Target: RiboL-PSP-HEPN domain-containing protein, from Planctomycetia.

Target sequence: MSRIKAVEREYAAIRMGTDRLLGAVNEDPSLLDGRVSRRDIRTASANLEGTFLVRIFSELETALQHFIRASGLRRPGTTESLVNRVRARGHIPQAEADAVHRVREYRNVLVHDRANPAPVVTIRQATRALCTFLSLVQWLW

Starting minibinder sequence: SRLARLEELQAQLQAIADAPEFDEASEARFAEIIIEVLHILFDLDDDPNATEAEKAEARRLLRRAERLHRRNHPRVEEARRRRRRASGGSS

Modelled complex:
């Protein structure tokens, strides 16, 4: 739980800095030293949320693998199966696992360039879904 | 208000802890309460007018819920064993 929120806070800090830098460069383009363009800053800004969402999802995966291993259970071969196994073992409501799977599908689009798009998930939506699921695992397991 | 709702949820958690039986409905009710407290916490984080006192109260309720769950843990495990036997193949 706290690791996921810590990564979200990192994102917030870098987002703030990137937004302020873009604003400053828009007012005074000479602030750039020639190695980084305004377009580079916009591209980094556009990709930032997705990059951190992938990091946040990896933190969930690691935490769930820890719970599986600590319980003496065999690790499922896919993340989808991992989430489903943990939901079942922890008696977690299906709606909460469904929220995690929506984040998982969007993460897969970001990582694998899948032909089948998934609805966009914001980093705040991802943090909410993943932290809620993980908290339920911790309390109900 | 969120504080008033948190007080209501606290009372509901205490009622579960005080009940003579802890069954499948009790487990479902416990999960619903925890989910709502977590959602309140996230809403407080998103609210620029939220106070640290409100956030602290929501976190206190989660810790209270954890303690209540731990006290009921043997009853929770017995209920899960009954469901597994009744379903003939649950994990």
């Amino acid at each position: 739980m706290s690791r996921i929120k810590a990564v979200e806070r990192e994102y917030a800090a870098i987002r703030m800095g990137t937004d302020r830098l873009l604003g400053a460069v828009n007012e005074d383009p000479s602030l750039l030293d020639g190695r980084v363009s305004r377009r580079d800053i916009r591209t980094a800004s556009a990709n930032l949320e997705g990059t951190f969402l992938v990091r946040i999802f990896s933190e969930l995966e690691t935490a769930l693998q820890h719970f599986i291993r600590a319980s003496g259970l065999r690790r499922p071969g896919t993340t989808e199966s991992l989430v489903n196994r943990v939901r079942a073992r922890g008696h977690i409501p299906q709606a909460e696992a469904d929220a995690v799977h929506r984040v998982r599908e969007y993460r897969n689009v970001l990582v694998h360039d899948r032909a089948n798009p998934a609805p966009v998930v914001t980093i705040r939506q991802a943090t909410r879904a993943l932290c809620t699921f993980l908290s339920l695992v911790q309390w109900l397991w | 208000s969120r504080l008033a709702r948190l007080e209501e949820l606290q009372a509901q958690l205490q009622a579960i802890a005080d009940a003579p039986e802890f069954d499948e409905a009790s487990e479902a009710r416990f999960a619903e309460i925890i989910i709502e407290v977590l959602h309140i916490l996230f809403d407080l984080d998103d609210d620029p007018n939220a106070t640290e006192a409100e956030k602290a109260e929501a976190r206190r309720l989660l810790r209270r819920a954890e303690r209540l769950h731990r006290r009921n843990h043997p009853r929770v495990e017995e209920a899960r064993r009954r469901r597994r036997r009744a379903s003939g193949g649950s994990s």

Binding was never measured; all structures and outcomes described here are computational predictions.

## Round 1

F42W and R80H, applied to the starting design, were together predicted to be advantageous and were carried forward. On binder helix 2, Trp42 placed a larger ring against the target residues Phe42 had covered: Lys5, Arg124, Thr127, Arg128 and Cys131. On helix 3, His80 kept the contact with target His91 and added a hydrogen bond to it. Either replacement could have been responsible.

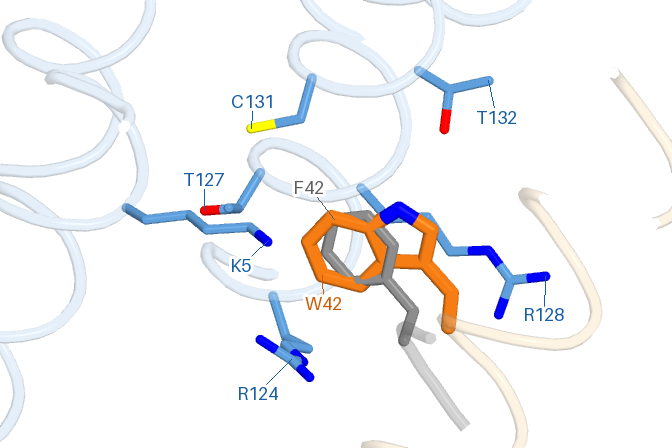
F42W, with the old side chain gray, the new one orange, and target residues including Lys5, Arg128 and Cys131 blue. In every panel, a dashed line is a polar contact in that particular model; a bond that most other predictions lack is treated as absent in the text.

## Round 2

With I35V and W42F, computed binding went down relative to the best design so far. On binder helix 2, the shorter Val35 still reached target Glu96 and Leu136 but not Pro93, while Phe42 lacked the tryptophan's contact with target Cys131. The binder shifted, and neither replacement was kept.

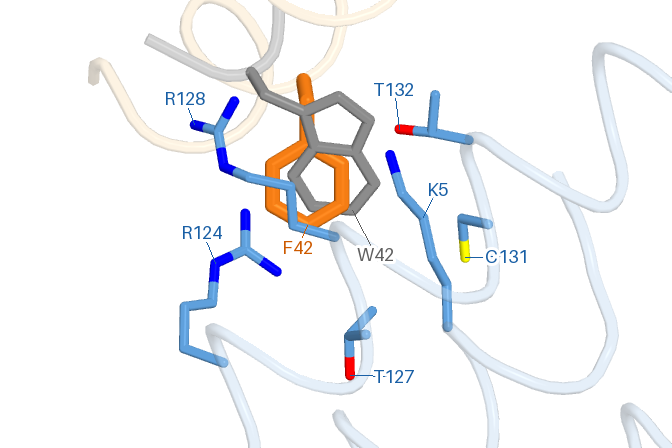
W42F beside target Lys5, Arg124, Arg128 and Cys131.

## Round 3

The helix 3 replacements E66R and H69Y were computed to be unfavorable and were discarded. Binder Arg66 lay against target Trp139 as the glutamate had. Tyr69 touched target Leu140 but gave up the histidine's hydrogen bond to the Trp139 backbone. The binder also moved, separating its Leu38 from target Leu136, which may have contributed.

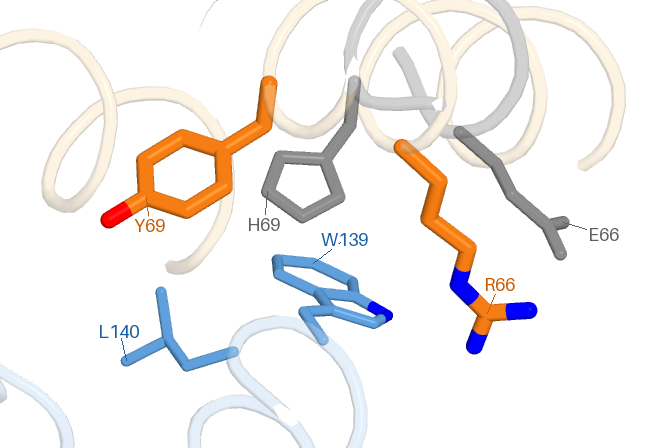
H69Y and E66R near target Trp139 and Leu140.

## Round 4

Pairing E66R with H73Q was predicted to be damaging, so the round 1 design stood. Binder residue 66 stayed on target Trp139, and residue 73 only grazed target Trp141 before and after. These local contacts did not explain the result, although binder His39 lost a hydrogen bond to target Arg128.

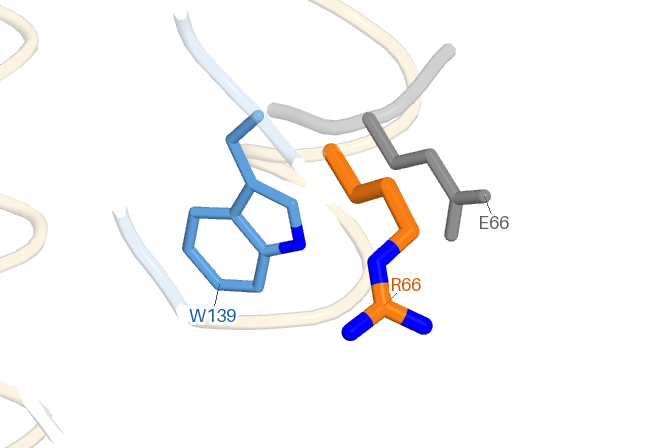
E66R next to target Trp139.

## Round 5

L38I and W42F, both on helix 2, lowered computed binding and were dropped. Binder Leu38 had rested on target Ser135 and Leu136, whereas Ile38 met Thr132 in a shifted pose. Phe42 retained the tryptophan's partners, so branching nearer the backbone at position 38 may have disturbed the fit.

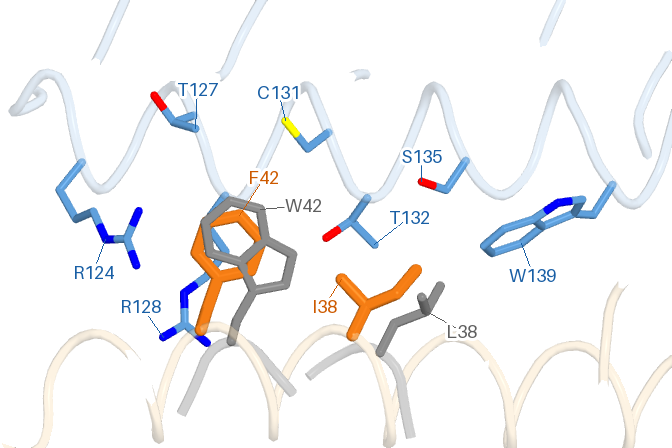
W42F and L38I with target Arg128, Cys131, Thr132 and Ser135.

## Round 6

Q10L, I35V and L62A were predicted to be tolerated, leaving computed binding essentially unchanged, and were not adopted. Binder residue 10, on helix 1, had no stable target contact in either form. Val35 exchanged target Pro93 and Leu136 for Thr132, and Ala62 largely withdrew from target Trp139. As the binder moved, its Leu38 reached Trp139, possibly compensating.

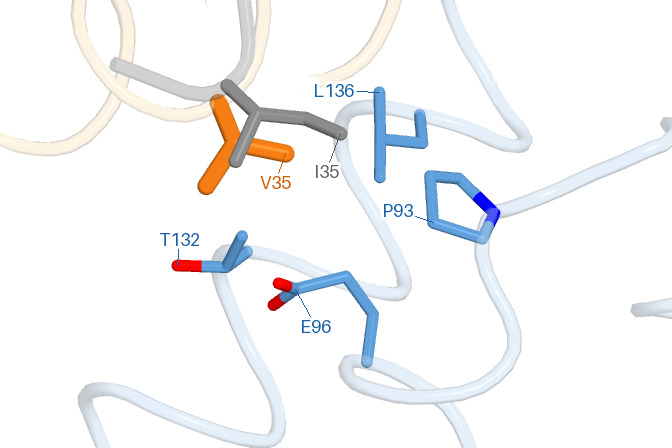
I35V among target Pro93, Glu96, Thr132 and Leu136.

## Round 7

Computed binding went down sharply with I34Y, D43E and A65V, and none was retained. Binder Tyr34 added contact with target Leu136, but Leu38 lost it, and Val65 lacked the alanine's contact with target Trp139. Glu43 preserved the negative charge yet lost the salt bridge to target Arg128, suggesting that side-chain length mattered there.

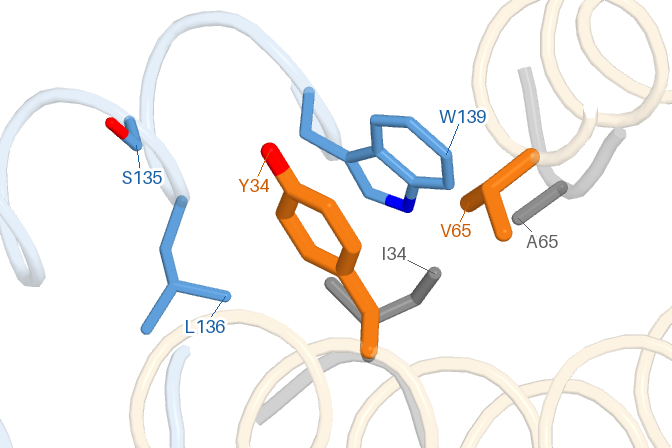
I34Y and A65V near target Ser135, Leu136 and Trp139.

## Round 8

The combination of I35V, L62H and H69Y was computed to be favorable and became the best design so far. Binder Tyr69 traded a hydrogen bond to the target backbone for packing across target Leu136, Trp139 and Leu140, a hydrophobic patch suited to an aromatic ring. His62 stayed against Trp139, and Val35 lay on target Glu96 and Thr132. In the shifted pose, binder His39 hydrogen-bonded to Thr132 instead of Arg128. I35V and H69Y had each appeared earlier without a gain, so the benefit probably depended on His62 or on the combination.

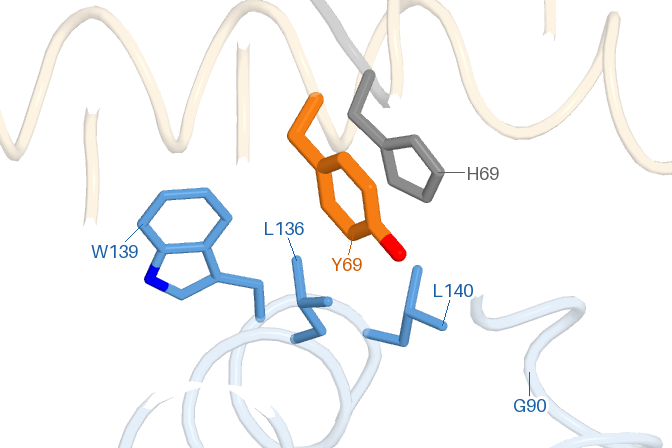
H69Y with target Leu136, Trp139 and Leu140, the old binder superimposed on the new pose.

## Round 9

D46Y, R70K and H80E were predicted to be damaging and were set aside. On binder helix 2, Tyr46 replaced a like-charge approach to target Glu8 with a hydrogen bond, but forfeited salt bridges to target Lys5 and Arg124. On helix 3, Lys70 lost the hydrogen bond to the backbone of target Trp139, and Glu80 scarcely reached target His91. The losses apparently outweighed the gain.

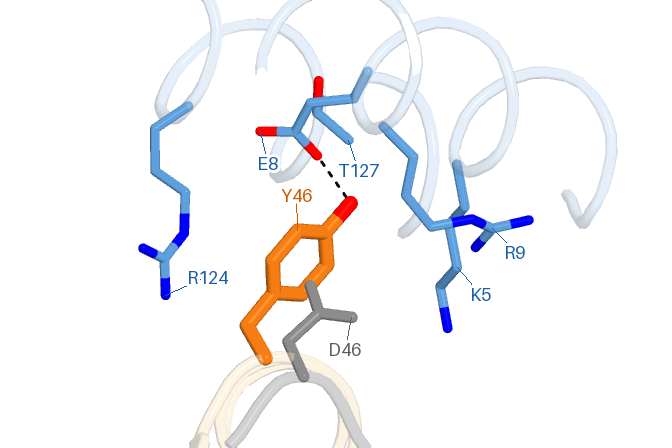
D46Y beside target Lys5, Glu8 and Arg124.

## Round 10

H39D, D43W and D46W were computed to be strongly unfavorable and were rejected. Binder Asp39 gained a salt bridge to target Arg128 but lost the hydrogen bond to Thr132. The tryptophans removed the original aspartates' salt bridges to target Lys5, Arg124 and Arg128, and Trp43 found no lasting partner. This basic surface appeared to prefer carboxylates at those positions.

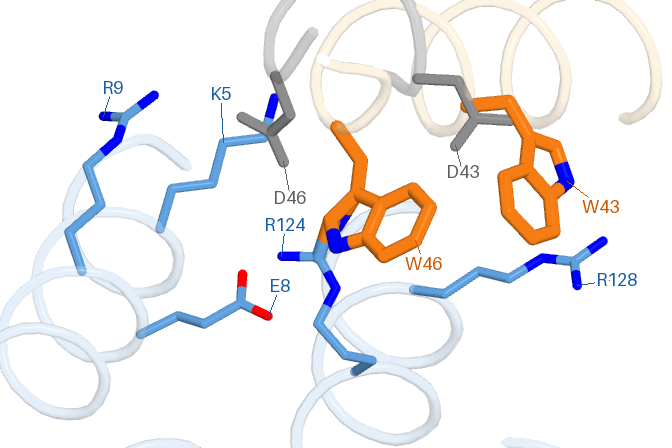
D46W and D43W near target Lys5, Arg124 and Arg128.

## Round 11

W42Q, D43V and E77G brought a large fall in computed binding, leaving the round 8 design in place. Binder Gln42 hydrogen-bonded to target Thr132 and the Arg128 backbone but no longer covered Lys5 or Thr127. Val43 could not form the Arg128 salt bridge, and Gly77 on helix 3 lost a marginal contact with target His91. The binder shifted, and the new polar contacts seemingly did not compensate.

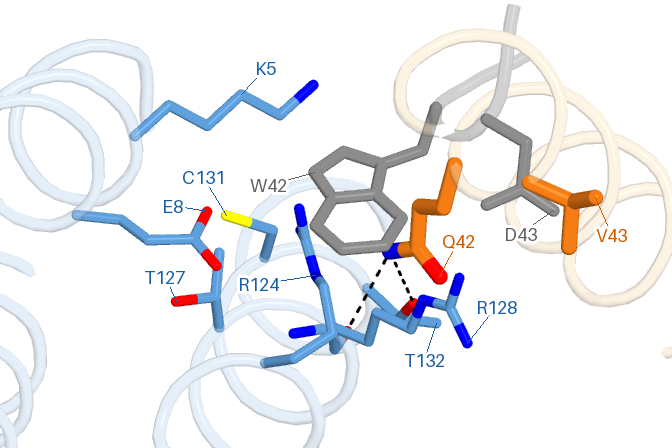
W42Q and D43V with target Lys5, Thr127, Arg128 and Thr132.

## Round 12

With I34A and W42F, computed binding went up, and both replacements were carried forward. Binder Phe42 settled on target Arg128, Cys131 and Thr132, leaving Lys5 and Thr127. Ala34 largely released target Trp139, while binder His62 gained a hydrogen bond to that residue and Ala65 packed against it. The smaller residue 34 may have made room for helix 3. W42F had been part of unfavorable pairs in rounds 2 and 5, so any benefit from it probably depended on context.

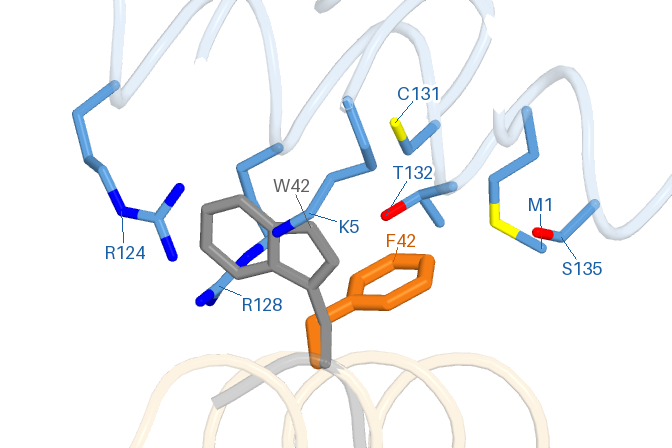
W42F among target Arg128, Cys131 and Thr132.

## Round 13

Q12E, E32A and E66R were computed to be unfavorable against the best design so far and were not kept. Binder residues 12 (helix 1) and 32 (helix 2) made no persistent target contact in either form, and Arg66 remained on target Trp139. Elsewhere, binder His39 lost its hydrogen bond to target Thr132. Every set containing E66R fared worse, but it was never tested alone.

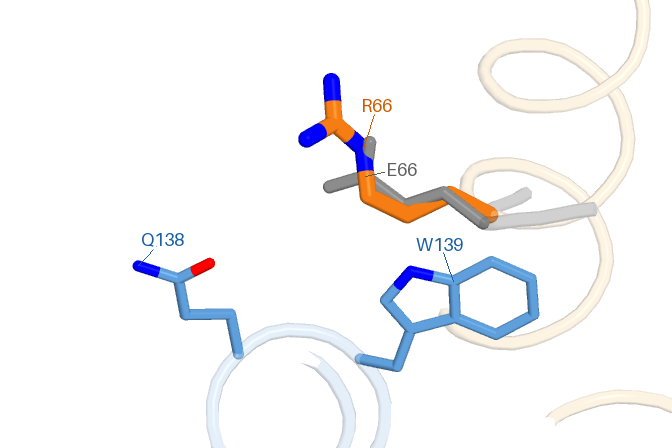
E66R beside target Gln138 and Trp139.

## Round 14

The helix 2 replacements H39Y, F42H and D46I were predicted to be damaging and were discarded. Binder Tyr39 hydrogen-bonded to target Glu96 rather than Thr132. His42 bonded to target Lys5, Ser135 and the Cys131 backbone but left Arg128 and Thr132. Ile46 touched target Lys5 and Arg124 without pairing with their charges. Added hydrogen bonds again seemed a poor substitute for packing and salt bridges.

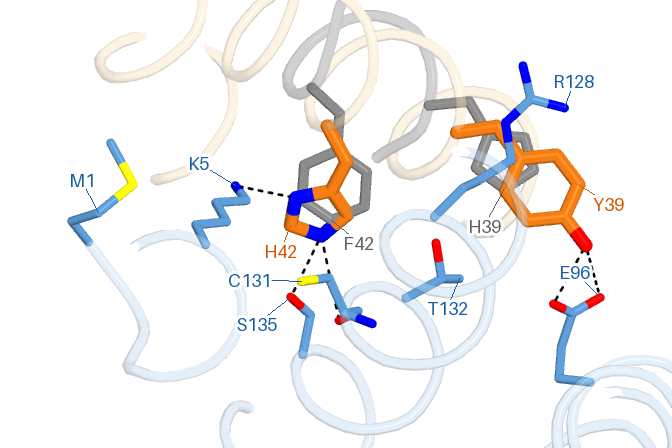
F42H and H39Y with target Lys5, Glu96, Cys131 and Ser135.

## Round 15

A65V and H80N sent computed binding steeply down and were dropped. Binder Val65 still touched target Trp139, and Asn80 kept target His91 while adding a hydrogen bond, so the direct contacts offered little explanation. The bulkier valine may have displaced its neighbors, since binder His62 lost its hydrogen bond to Trp139 and Tyr69 left target Leu136.

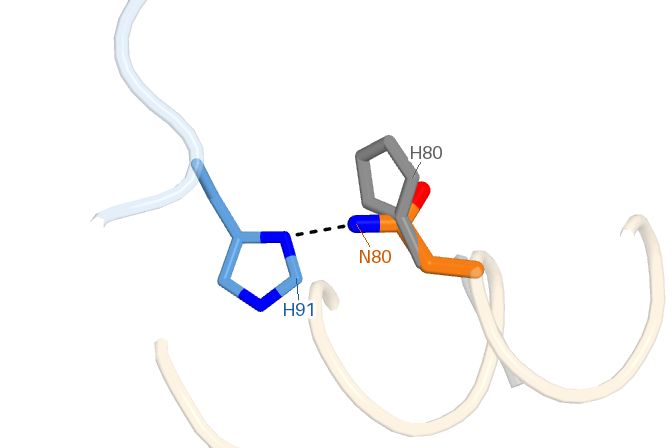
H80N next to target His91.

## Round 16

A34P with R70A was predicted to be severely damaging and was not adopted. Binder Pro34 packed against target Trp139 more than the alanine had, but proline lacks an amide hydrogen and may have distorted helix 2. Ala70 lost the arginine's hydrogen bond to the Trp139 backbone. Binder Leu38 and His39 also lost target contacts.

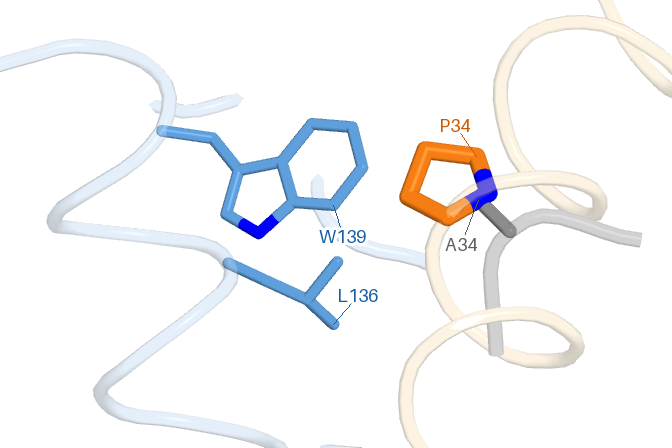
A34P near target Leu136 and Trp139.

## Round 17

H62V and Y69K were computed to be highly unfavorable and were rejected. Binder Val62 lost both the packing and the hydrogen bond with target Trp139. Lys69 kept Trp139 but no longer covered target Leu136 or Leu140, and the binder shifted. Rings at these positions probably fitted the hydrophobic patch better than a short branch and a flexible, charged chain.

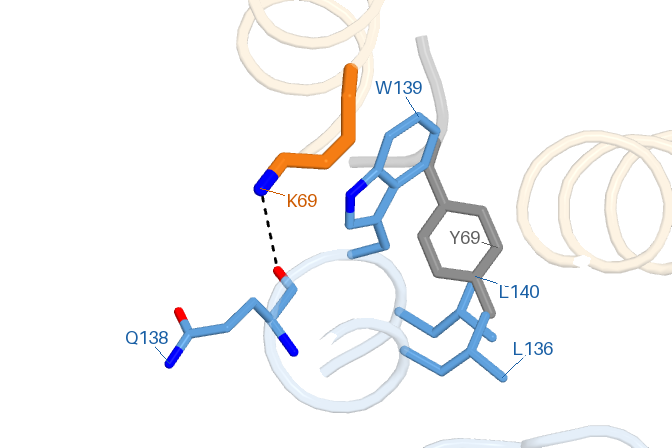
Y69K with target Leu136, Trp139 and Leu140.

## Round 18

After A65F and H80Y, computed binding went down, and neither was retained. Binder Phe65 and Tyr80 met the same target residues as their predecessors, Trp139 and His91 respectively, and binder Glu77 gained a salt bridge to target Arg89. The contacts did not account for the decline.

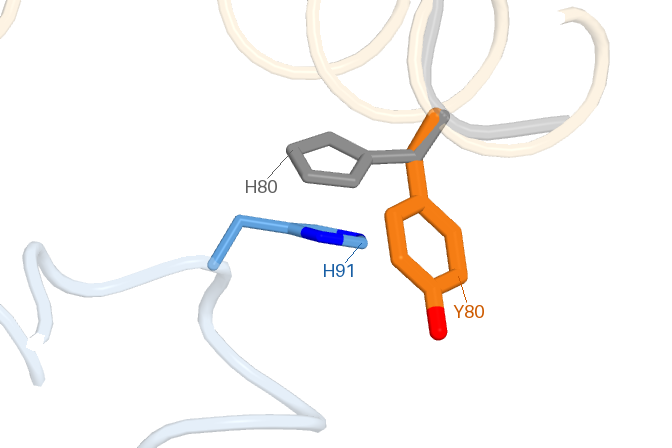
H80Y beside target His91.

## Overall design and target preferences

The round 12 design was the best overall, with a confidently modelled interface and far better predicted binding than the start. It carried I34A, I35V, L62H, H69Y and R80H, with position 42 restored to phenylalanine.

Final sequence: SRLARLEELQAQLQAIADAPEFDEASEARFAEIAVEVLHILFDLDDDPNATEAEKAEARRLHRRAERLYRRNHPRVEEAHRRRRRASGGSS

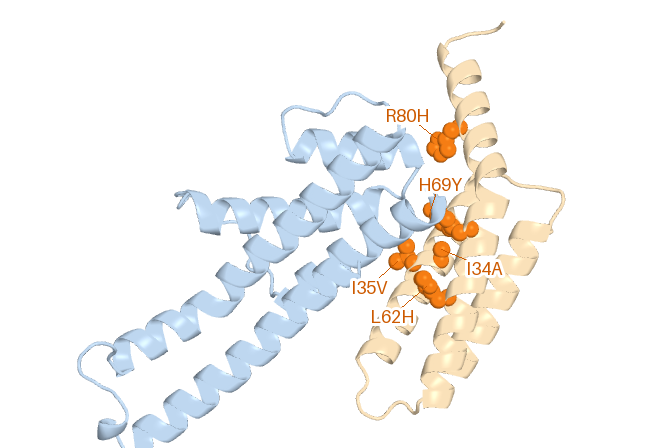
The final complex, with the target pale blue, the binder pale orange, and side chains that differ from the start as orange spheres.

Because replacements were always made in groups, preferences at individual positions remain inferences. The predictions favored surrounding target Trp139 with binder Leu38, a hydrogen-bonding His62, a small Ala65, Glu66 and an Arg70 that reached the target backbone. An aromatic Tyr69 extended this packing to target Leu136 and Leu140, in a pose that accommodated the smaller Ala34 and Val35. Binder His73, Val76 and His80 covered target His91.

Along binder helix 2, the predictions favored His39 bonding to target Thr132, phenylalanine or tryptophan at position 42 according to context, and aspartates at 43, 45 and 46 opposite target Lys5, Arg124 and Arg128. They disfavored sets that replaced binder Asp43 or Asp46, made position 42 polar, enlarged Ala65, put proline at 34 or arginine at 66, or removed the rings at 62 and 69.